The target is the N-terminal domain of a bacterial GspE-type protein of type II secretion: MMRGKRLGELLIEAGLINREQLNQALGIQKRTGEKLGQVLTRLEYISTDELIEFLSKQHGAQSIDLGKELVDEGVIGLIPEHVARRYRAVPVKFKVESGSKKLVVAMADPSNLEVVDTIRFISGYSIEPVFVREESIEWFITYCYHKRIGLK

The starting design is a minibinder of 65 residues: NPPLLPLSPEQLRALRAIARIIKEKYPYYSDKEKLDLAMALIKEIIRPKYYPSARVTIRILLRAQ

Predicted starting complex, target first:
Amino acid sequence: MMRGKRLGELLIEAGLINREQLNQALGIQKRTGEKLGQVLTRLEYISTDELIEFLSKQHGAQSIDLGKELVDEGVIGLIPEHVARRYRAVPVKFKVESGSKKLVVAMADPSNLEVVDTIRFISGYSIEPVFVREESIEWFITYCYHKRIGLK
Amino acid sequence: NPPLLPLSPEQLRALRAIARIIKEKYPYYSDKEKLDLAMALIKEIIRPKYYPSARVTIRILLRAQ
Repeated sequence: MMRGKRLGELLIEAGLINREQLNQALGIQKRTGEKLGQVLTRLEYISTDELIEFLSKQHGAQSIDLGKELVDEGVIGLIPEHVARRYRAVPVKFKVESGSKKLVVAMADPSNLEVVDTIRFISGYSIEPVFVREESIEWFITYCYHKRIGLK
Repeated sequence: NPPLLPLSPEQLRALRAIARIIKEKYPYYSDKEKLDLAMALIKEIIRPKYYPSARVTIRILLRAQ
């Protein structure tokens, strides 16, 4: 099955390439055996930085599965539910790094420093933001803050 | 055990972009999480015969200042 076809459709949906560009790149891929991303960047239909940033968001959400993290009730309580929903930021665990304790916070946009600063102020801890998909955060909020009730 | 194939200048530029973006967007990922993400990205843009070379190189780039 053509993996490049799946990536190509996602790139079109994101508005990063169009159908004609994808079709041309797929034709070249068939002839050369190159990866689709290789072809697209060589043809300059998308920059390397744009492609890597897009891919990092796709794969980054797959790197953290909040459903398998052990929930620490003391950690969840550091951020009220309404704050977690408003800022789409969920405390997950503490992490000790070089003798320093940090609160790991799952966020839909870990680059949003204003939210990070707000969570740092509210929680009282240094924050280590990590990326997760928005639907993972919403499921996690529901599970953690309402765990007697299996809401979906 | 197999010898590491040299990476082209184009491949090295892609690996540098990968490392830079991961450090910028995911600075708080663990070393393992950064490596796992980097390898997932590498697999989308580099052919498998270069994976051993890319893995060595990306580990260095992720630790670099």

The site centres on the target helix bearing D49, I52, E53, L55, S56 and H59, which mixes acidic, hydrophobic and polar side chains. Binder helix 1 lies against the acidic end, and binder helix 2 covers the other end and reaches the loop at target K35. The binder's connecting loop extends toward the strand around target P129. All structures and binding outcomes here are computed predictions, and none comes from an experiment.

Trial 1 makes the substitution I45->Q in binder helix 2, where the isoleucine grazes target K35, G37, Q38, L51 and L55. The modelled interaction gets weaker. The variant cannot be placed reliably, so its contacts are unknown, but an amide is probably a poor partner for the target's two leucines.

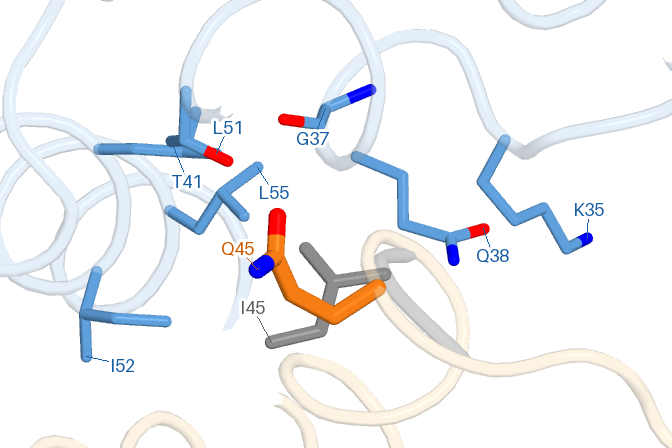
I45->Q on the parent's pose, with the old side chain gray, the new one orange, and target residues including G37, L51 and L55 blue. Dashes in these pictures mark polar contacts in a single prediction; the text counts only contacts that most of the models share.

Trial 2 combines L41->E/E44->D. Binder L41 rests on target L55, S56 and H59, while binder E44 touches target L55 and hydrogen-bonds to H59. The result is a weaker modelled interaction, with no dependable pose. Burying a carboxylate against leucine is likely costly, and the shorter aspartate may miss the histidine. Either could be responsible.

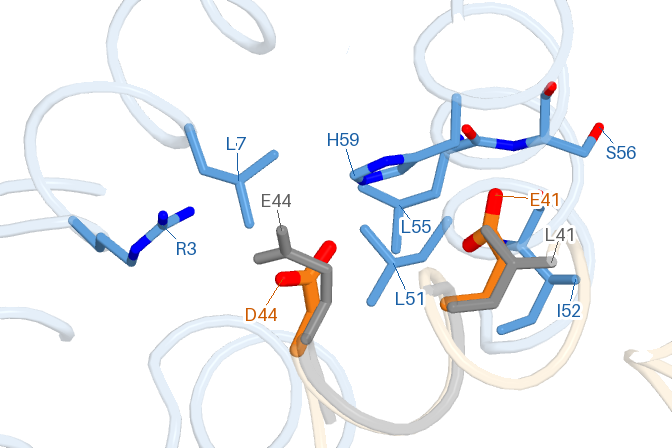
L41->E/E44->D on the parent's pose, with target L7, L55, S56 and H59.

In trial 3, Y26->V/I45->D replaces the loosely fitted isoleucine and a loop tyrosine that lies against target S56 and F131, hydrogen-bonding to the serine's backbone. The modelled interaction weakens, and the binder's placement becomes uncertain. Valine cannot make the tyrosine's bond, and aspartate would bring charge to a hydrophobic patch, though the two effects cannot be separated.

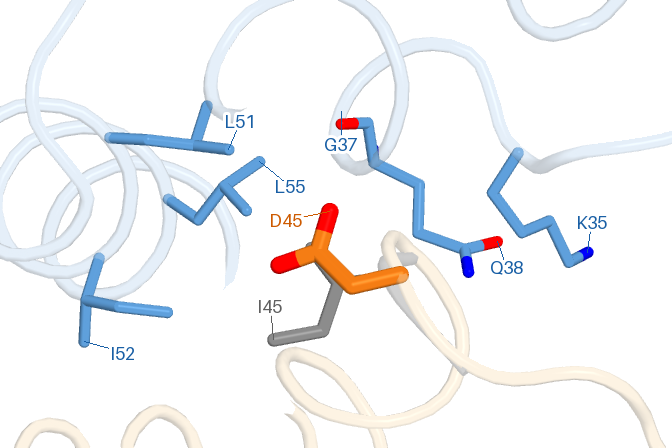
I45->D on the parent's pose, near target G37, L51, I52 and L55.

Trial 4 is K25->E/L41->K. Binder K25 forms a salt bridge with target E53, and binder L41 covers target L55, S56 and H59. This pair weakens the modelled interaction and leaves no trustworthy pose. Plausible causes are repulsion between the two glutamates and the cost of burying a lysine in the middle of the interface.

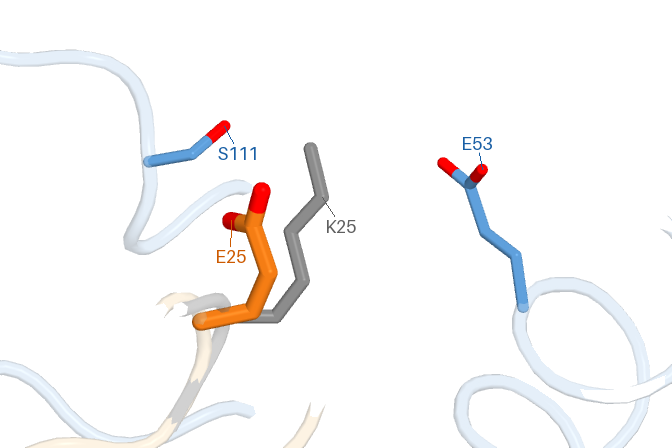
K25->E on the parent's pose, with target E53 and S111.

Trial 5 applies A40->F/I45->F to helix 2, where the alanine touches target H59 and the isoleucine only brushes the patch around target G37 and L51. The modelled interaction becomes much stronger, and this variant is now the parent, the design on which further substitutions are made. In a shifted pose, binder F40 lies on target L55 and H59, while binder F45 settles against target G37, T48, L51 and I52. The rings probably fill space that the smaller side chains leave open, outweighing the loss of binder E44's hydrogen bond to target H59. This trial alone cannot divide the credit between them.

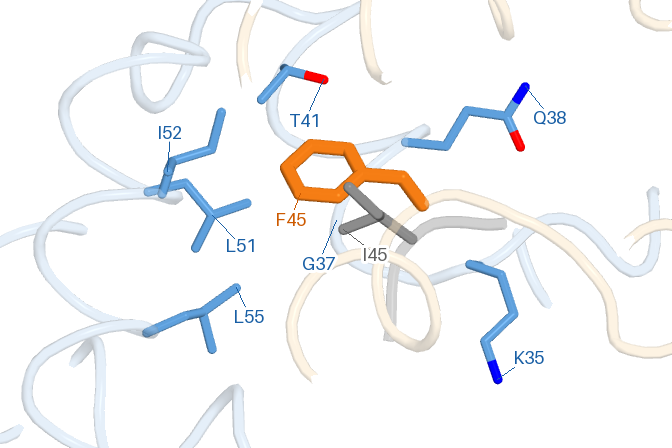
I45->F among target G37, T41, L51, I52 and L55.

Trial 6 changes helix 1 with A17->M/R20->N. The alanine sits at the edge of contact with target T48, D49 and I52, and the arginine makes a salt bridge to target D49. The modelled interaction is much weaker than the parent's. The binder moves, and its methionine meets target T48, but the asparagine finds no lasting partner. Losing the salt bridge is a likely cause, although the methionine's bulk may also displace the helix.

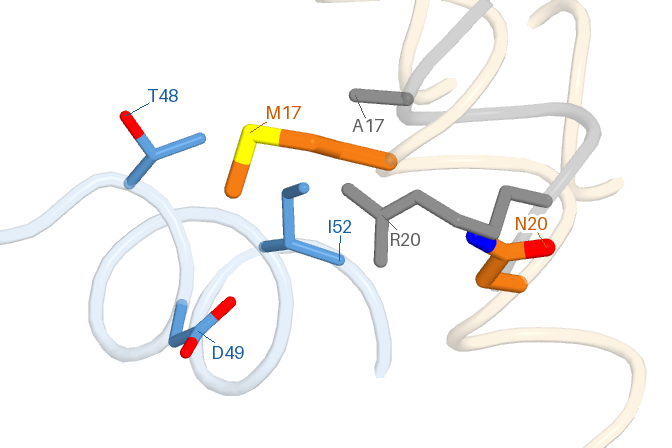
A17->M/R20->N opposite target T48, D49 and I52.

Trial 7, L37->T/L41->P, replaces two leucines of helix 2, the first touching target S56 and H59 and the second target I52 and L55. A weaker modelled interaction follows. Both new residues keep those partners, and the threonine adds a hydrogen bond to target H59, but the pose changes and binder F40 leaves target L55. Proline breaks a helix's backbone hydrogen bonding and threonine is a poor helix former, so distortion of helix 2 is a reasonable explanation.

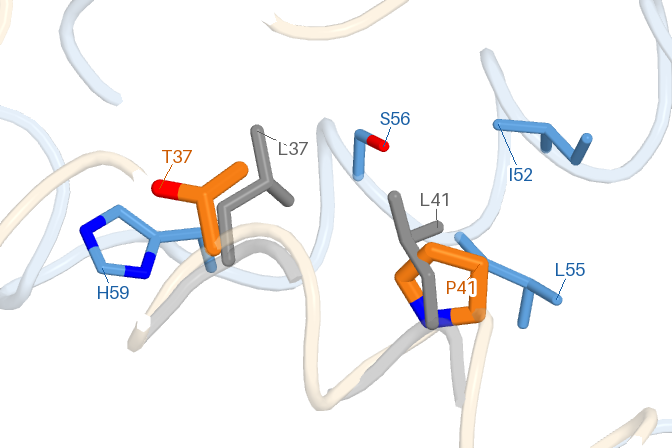
L37->T/L41->P by target I52, L55, S56 and H59, with the parent laid onto the new pose.

Trial 8 removes a hydroxyl with Y28->F, at a loop position that has no consistent target contact in the parent. The modelled interaction stays about the same, and the substitution is not kept. Although the pose shifts, the phenylalanine is equally unengaged, which suggests that the hydroxyl contributes little in this parent.

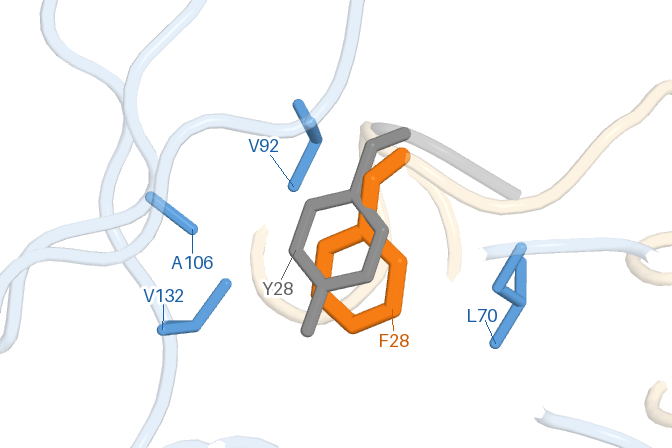
Y28->F with target L70, V92, A106 and V132, the parent superposed on the new pose.

Trial 9 alters two loop residues, Y26->H/R47->Q. The tyrosine leans on target S56 and the arginine on target K35. There is little change in the modelled interaction, so the parent stays. As the binder repositions, the histidine keeps a light touch on target S56 and the glutamine hydrogen-bonds to the backbone of target G33. Both substitutions may be tolerated, or a small loss and a small gain may cancel.

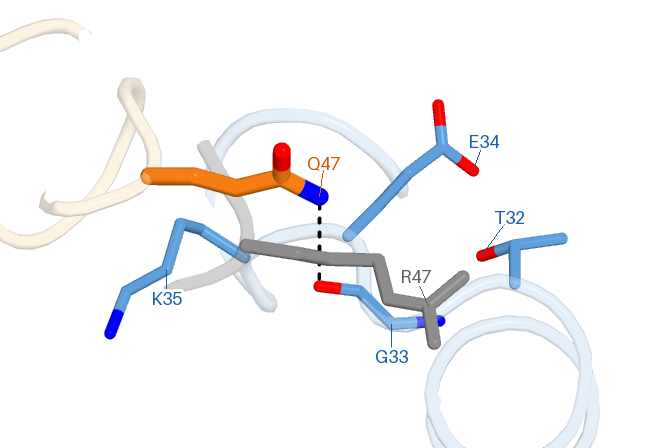
R47->Q beside target T32, G33, E34 and K35.

In trial 10, I18->F/I46->E replaces a helix 1 isoleucine that sits against target I52 and a loop isoleucine that skims target K35. The modelled interaction weakens sharply. Each new residue keeps its predecessor's contact, so the local contacts do not explain the loss. The pose does move, taking binder E44 off target L7, perhaps because the larger ring needs more room.

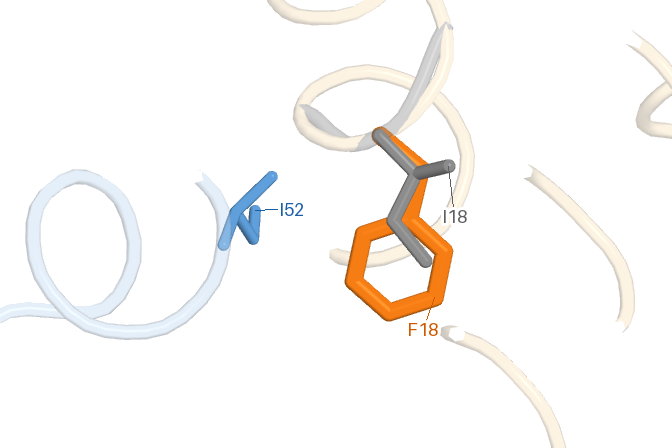
I18->F against target I52, with the parent laid onto the new pose.

Trial 11 makes the single substitution F45->V, where the ring contacts target G37, T48, L51 and I52. The modelled interaction gets much weaker. Of those partners, valine reaches only the glycine, and in the altered pose binder F40 also loses target L55. This isolates position 45 and suggests that being hydrophobic is not enough there: the side chain must also be large enough to span the patch.

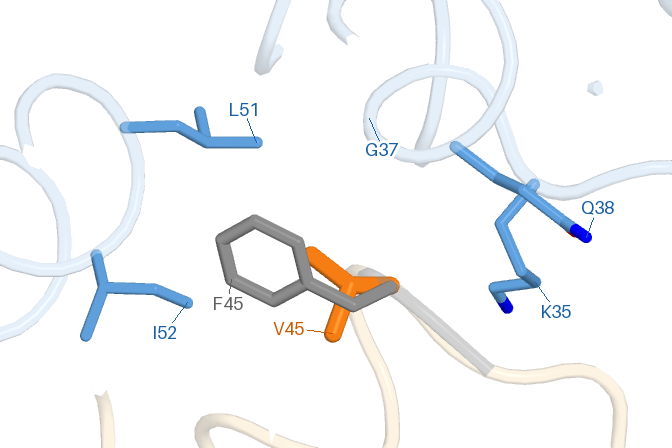
F45->V near target G37, L51 and I52, the parent superposed on the new pose.

Trial 12 introduces A14->T in helix 1, at a residue with no stable contact to the target. The modelled interaction gets stronger, and the variant becomes the parent. The threonine makes no stable contact either, so direct contacts do not account for the gain. The effect may come through the changed pose, in which binder I21 meets target E53 and binder E10 is no longer close to the like charge of target E34.

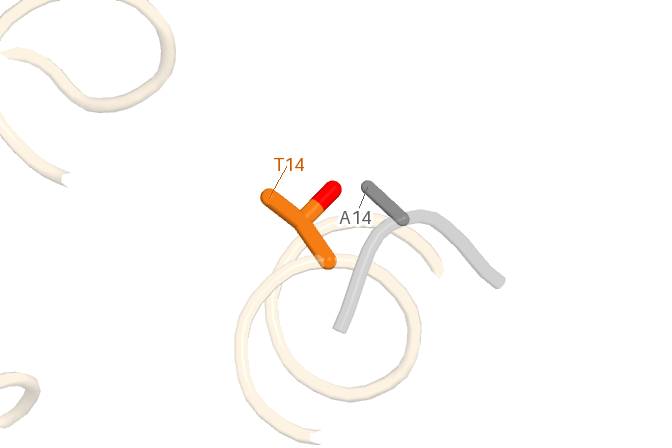
A14->T on the binder, with no target residue near enough to be drawn.

Trial 13, Y26->A, replaces the loop tyrosine that rests on target S56. The modelled interaction comes out much weaker. Alanine holds no regular contact with the target, and the binder shifts. The ring probably helps seat the loop against the target helix, which would also fit the tolerance of histidine in trial 9.

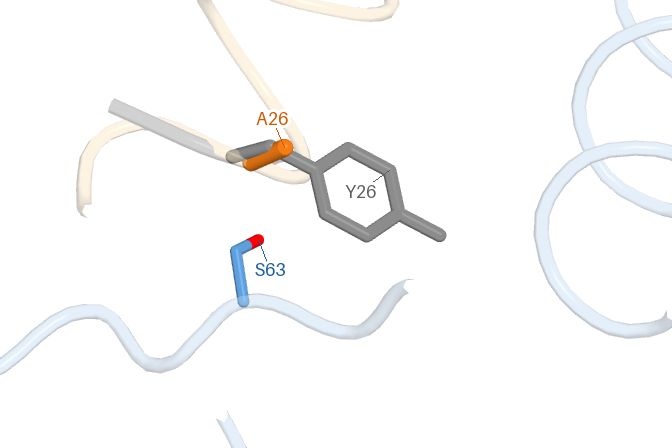
Y26->A with target S63, the parent laid onto the new pose.

Trial 14 tests F45->R, where the current parent's ring touches target G37, L51 and I52. This weakens the modelled interaction. Arginine keeps contact with target L51 and hydrogen-bonds to target T41, but gives up the other two partners, and binder E44 loses its backbone hydrogen bond with target G37. A long, charged side chain seems to replace only part of the ring's hydrophobic packing.

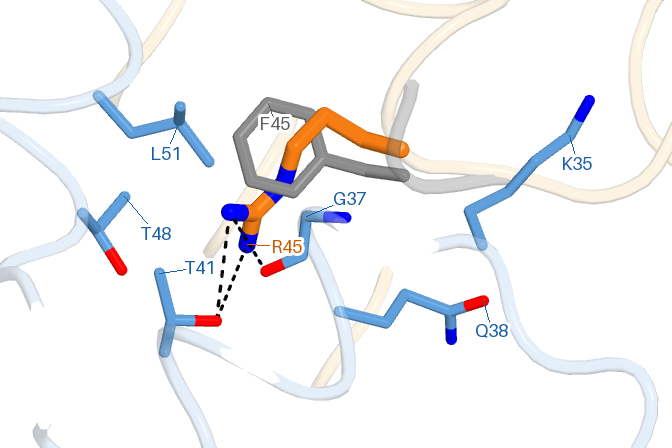
F45->R among target G37, T41, T48 and L51, the parent superposed on the new pose.

Trial 15 makes Y26->D, again at the tyrosine lying on target S56. The modelled interaction is weaker than the parent's. Aspartate has no persistent partner, and the shifted binder loses the contact between its L37 and target S56, despite gaining a salt bridge from its K25 to target E53. As with alanine, the missing ring is the likely cause, though it is unclear why aspartate costs less.

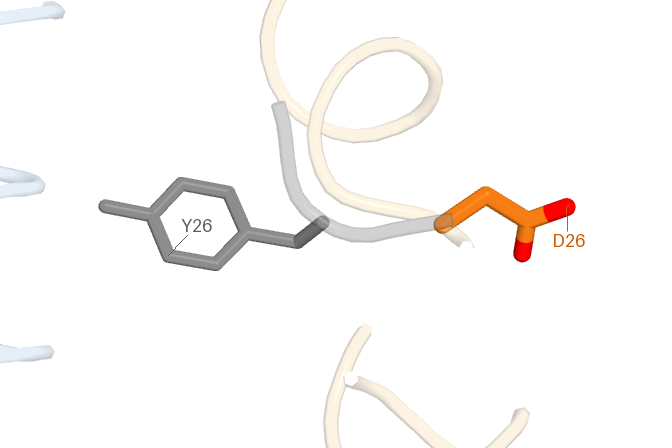
Y26->D with the parent laid onto the new pose and no target residue near enough to be drawn.

Trial 16 pairs L41->I/I46->F. The leucine lies against target I52 and L55, and the isoleucine just reaches target K35. The modelled interaction strengthens, and both substitutions pass into the parent. The new residues have the same partners as the old, but binder F40 now also reaches target Q62, and binder F45 adds target T41 and T48. One or both substitutions may help those neighbouring rings sit more closely.

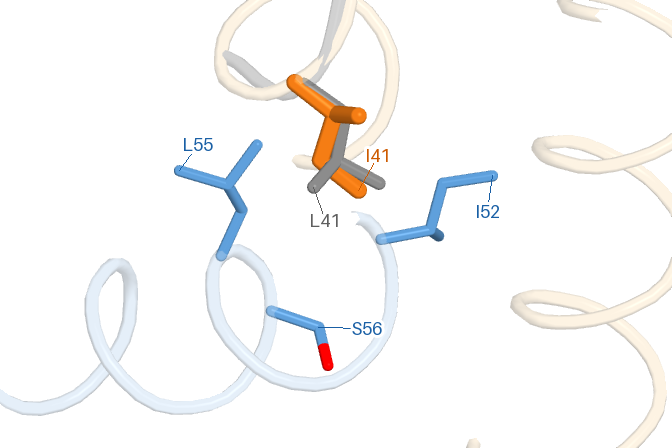
L41->I by target I52, L55 and S56, the parent superposed on the new pose.

Trial 17 is K25->R in helix 1, where the lysine now makes only glancing contact with target E53 and S111. The modelled interaction is essentially unchanged, and the parent is retained. Arginine does form a salt bridge with target E53, but an ion pair at the rim may gain little more than it costs to strip water from the charges.

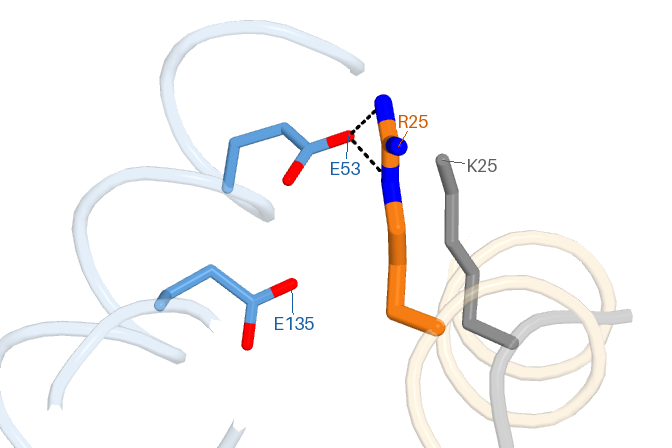
K25->R with target E53 and E135.

The best design overall comes from trial 16 and carries A14->T/A40->F/L41->I/I45->F/I46->F. Its pose is predicted with confidence, and its modelled interaction is much stronger than that of the starting design. Its sequence is: NPPLLPLSPEQLRTLRAIARIIKEKYPYYSDKEKLDLAMFIIKEFFRPKYYPSARVTIRILLRAQ

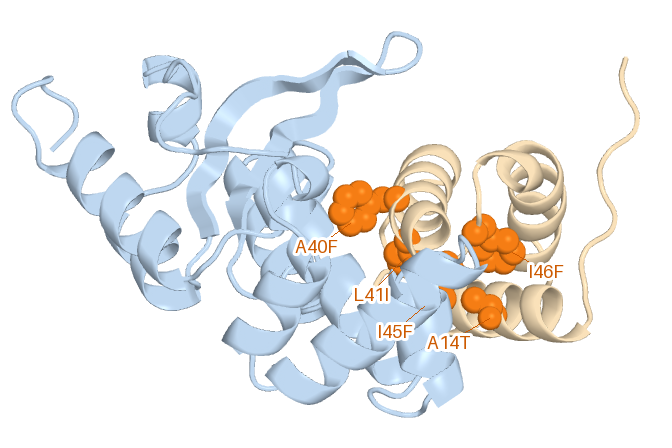
The whole final complex, with the target pale blue, the binder pale orange and the side chains that differ from the start as orange spheres.

The predictions favor a binder that lays a hydrophobic helix face across target L51, I52, L55 and H59. The clearest preference is for phenylalanine at binder position 45, spanning target G37, T41, T48, L51 and I52. Beside it, binder F40 covers target L55, H59 and Q62, while binder L37 and I41 supply aliphatic packing, although F40 and I41 are each introduced only alongside another substitution. Binder K43 and E44 add backbone hydrogen bonds at target K35 and G37.

A ring is also favored at binder position 26, where tyrosine contacts target S56 and P110 in the final pose. On helix 1, the favored arrangement keeps binder I18 and I21 against target I52 and binder R20 paired with target D49. Threonine at binder position 14 helps, apparently indirectly.

The predictions disfavor small, polar or charged side chains at binder position 45 and removal of the ring at 26. On the less certain evidence of paired substitutions, they also argue against charge or proline at 41, A17->M/R20->N and I18->F/I46->E. Extra polar contacts at the rim, from binder positions 25 or 47, bring no clear predicted gain, so close hydrophobic packing along the target helix comes first.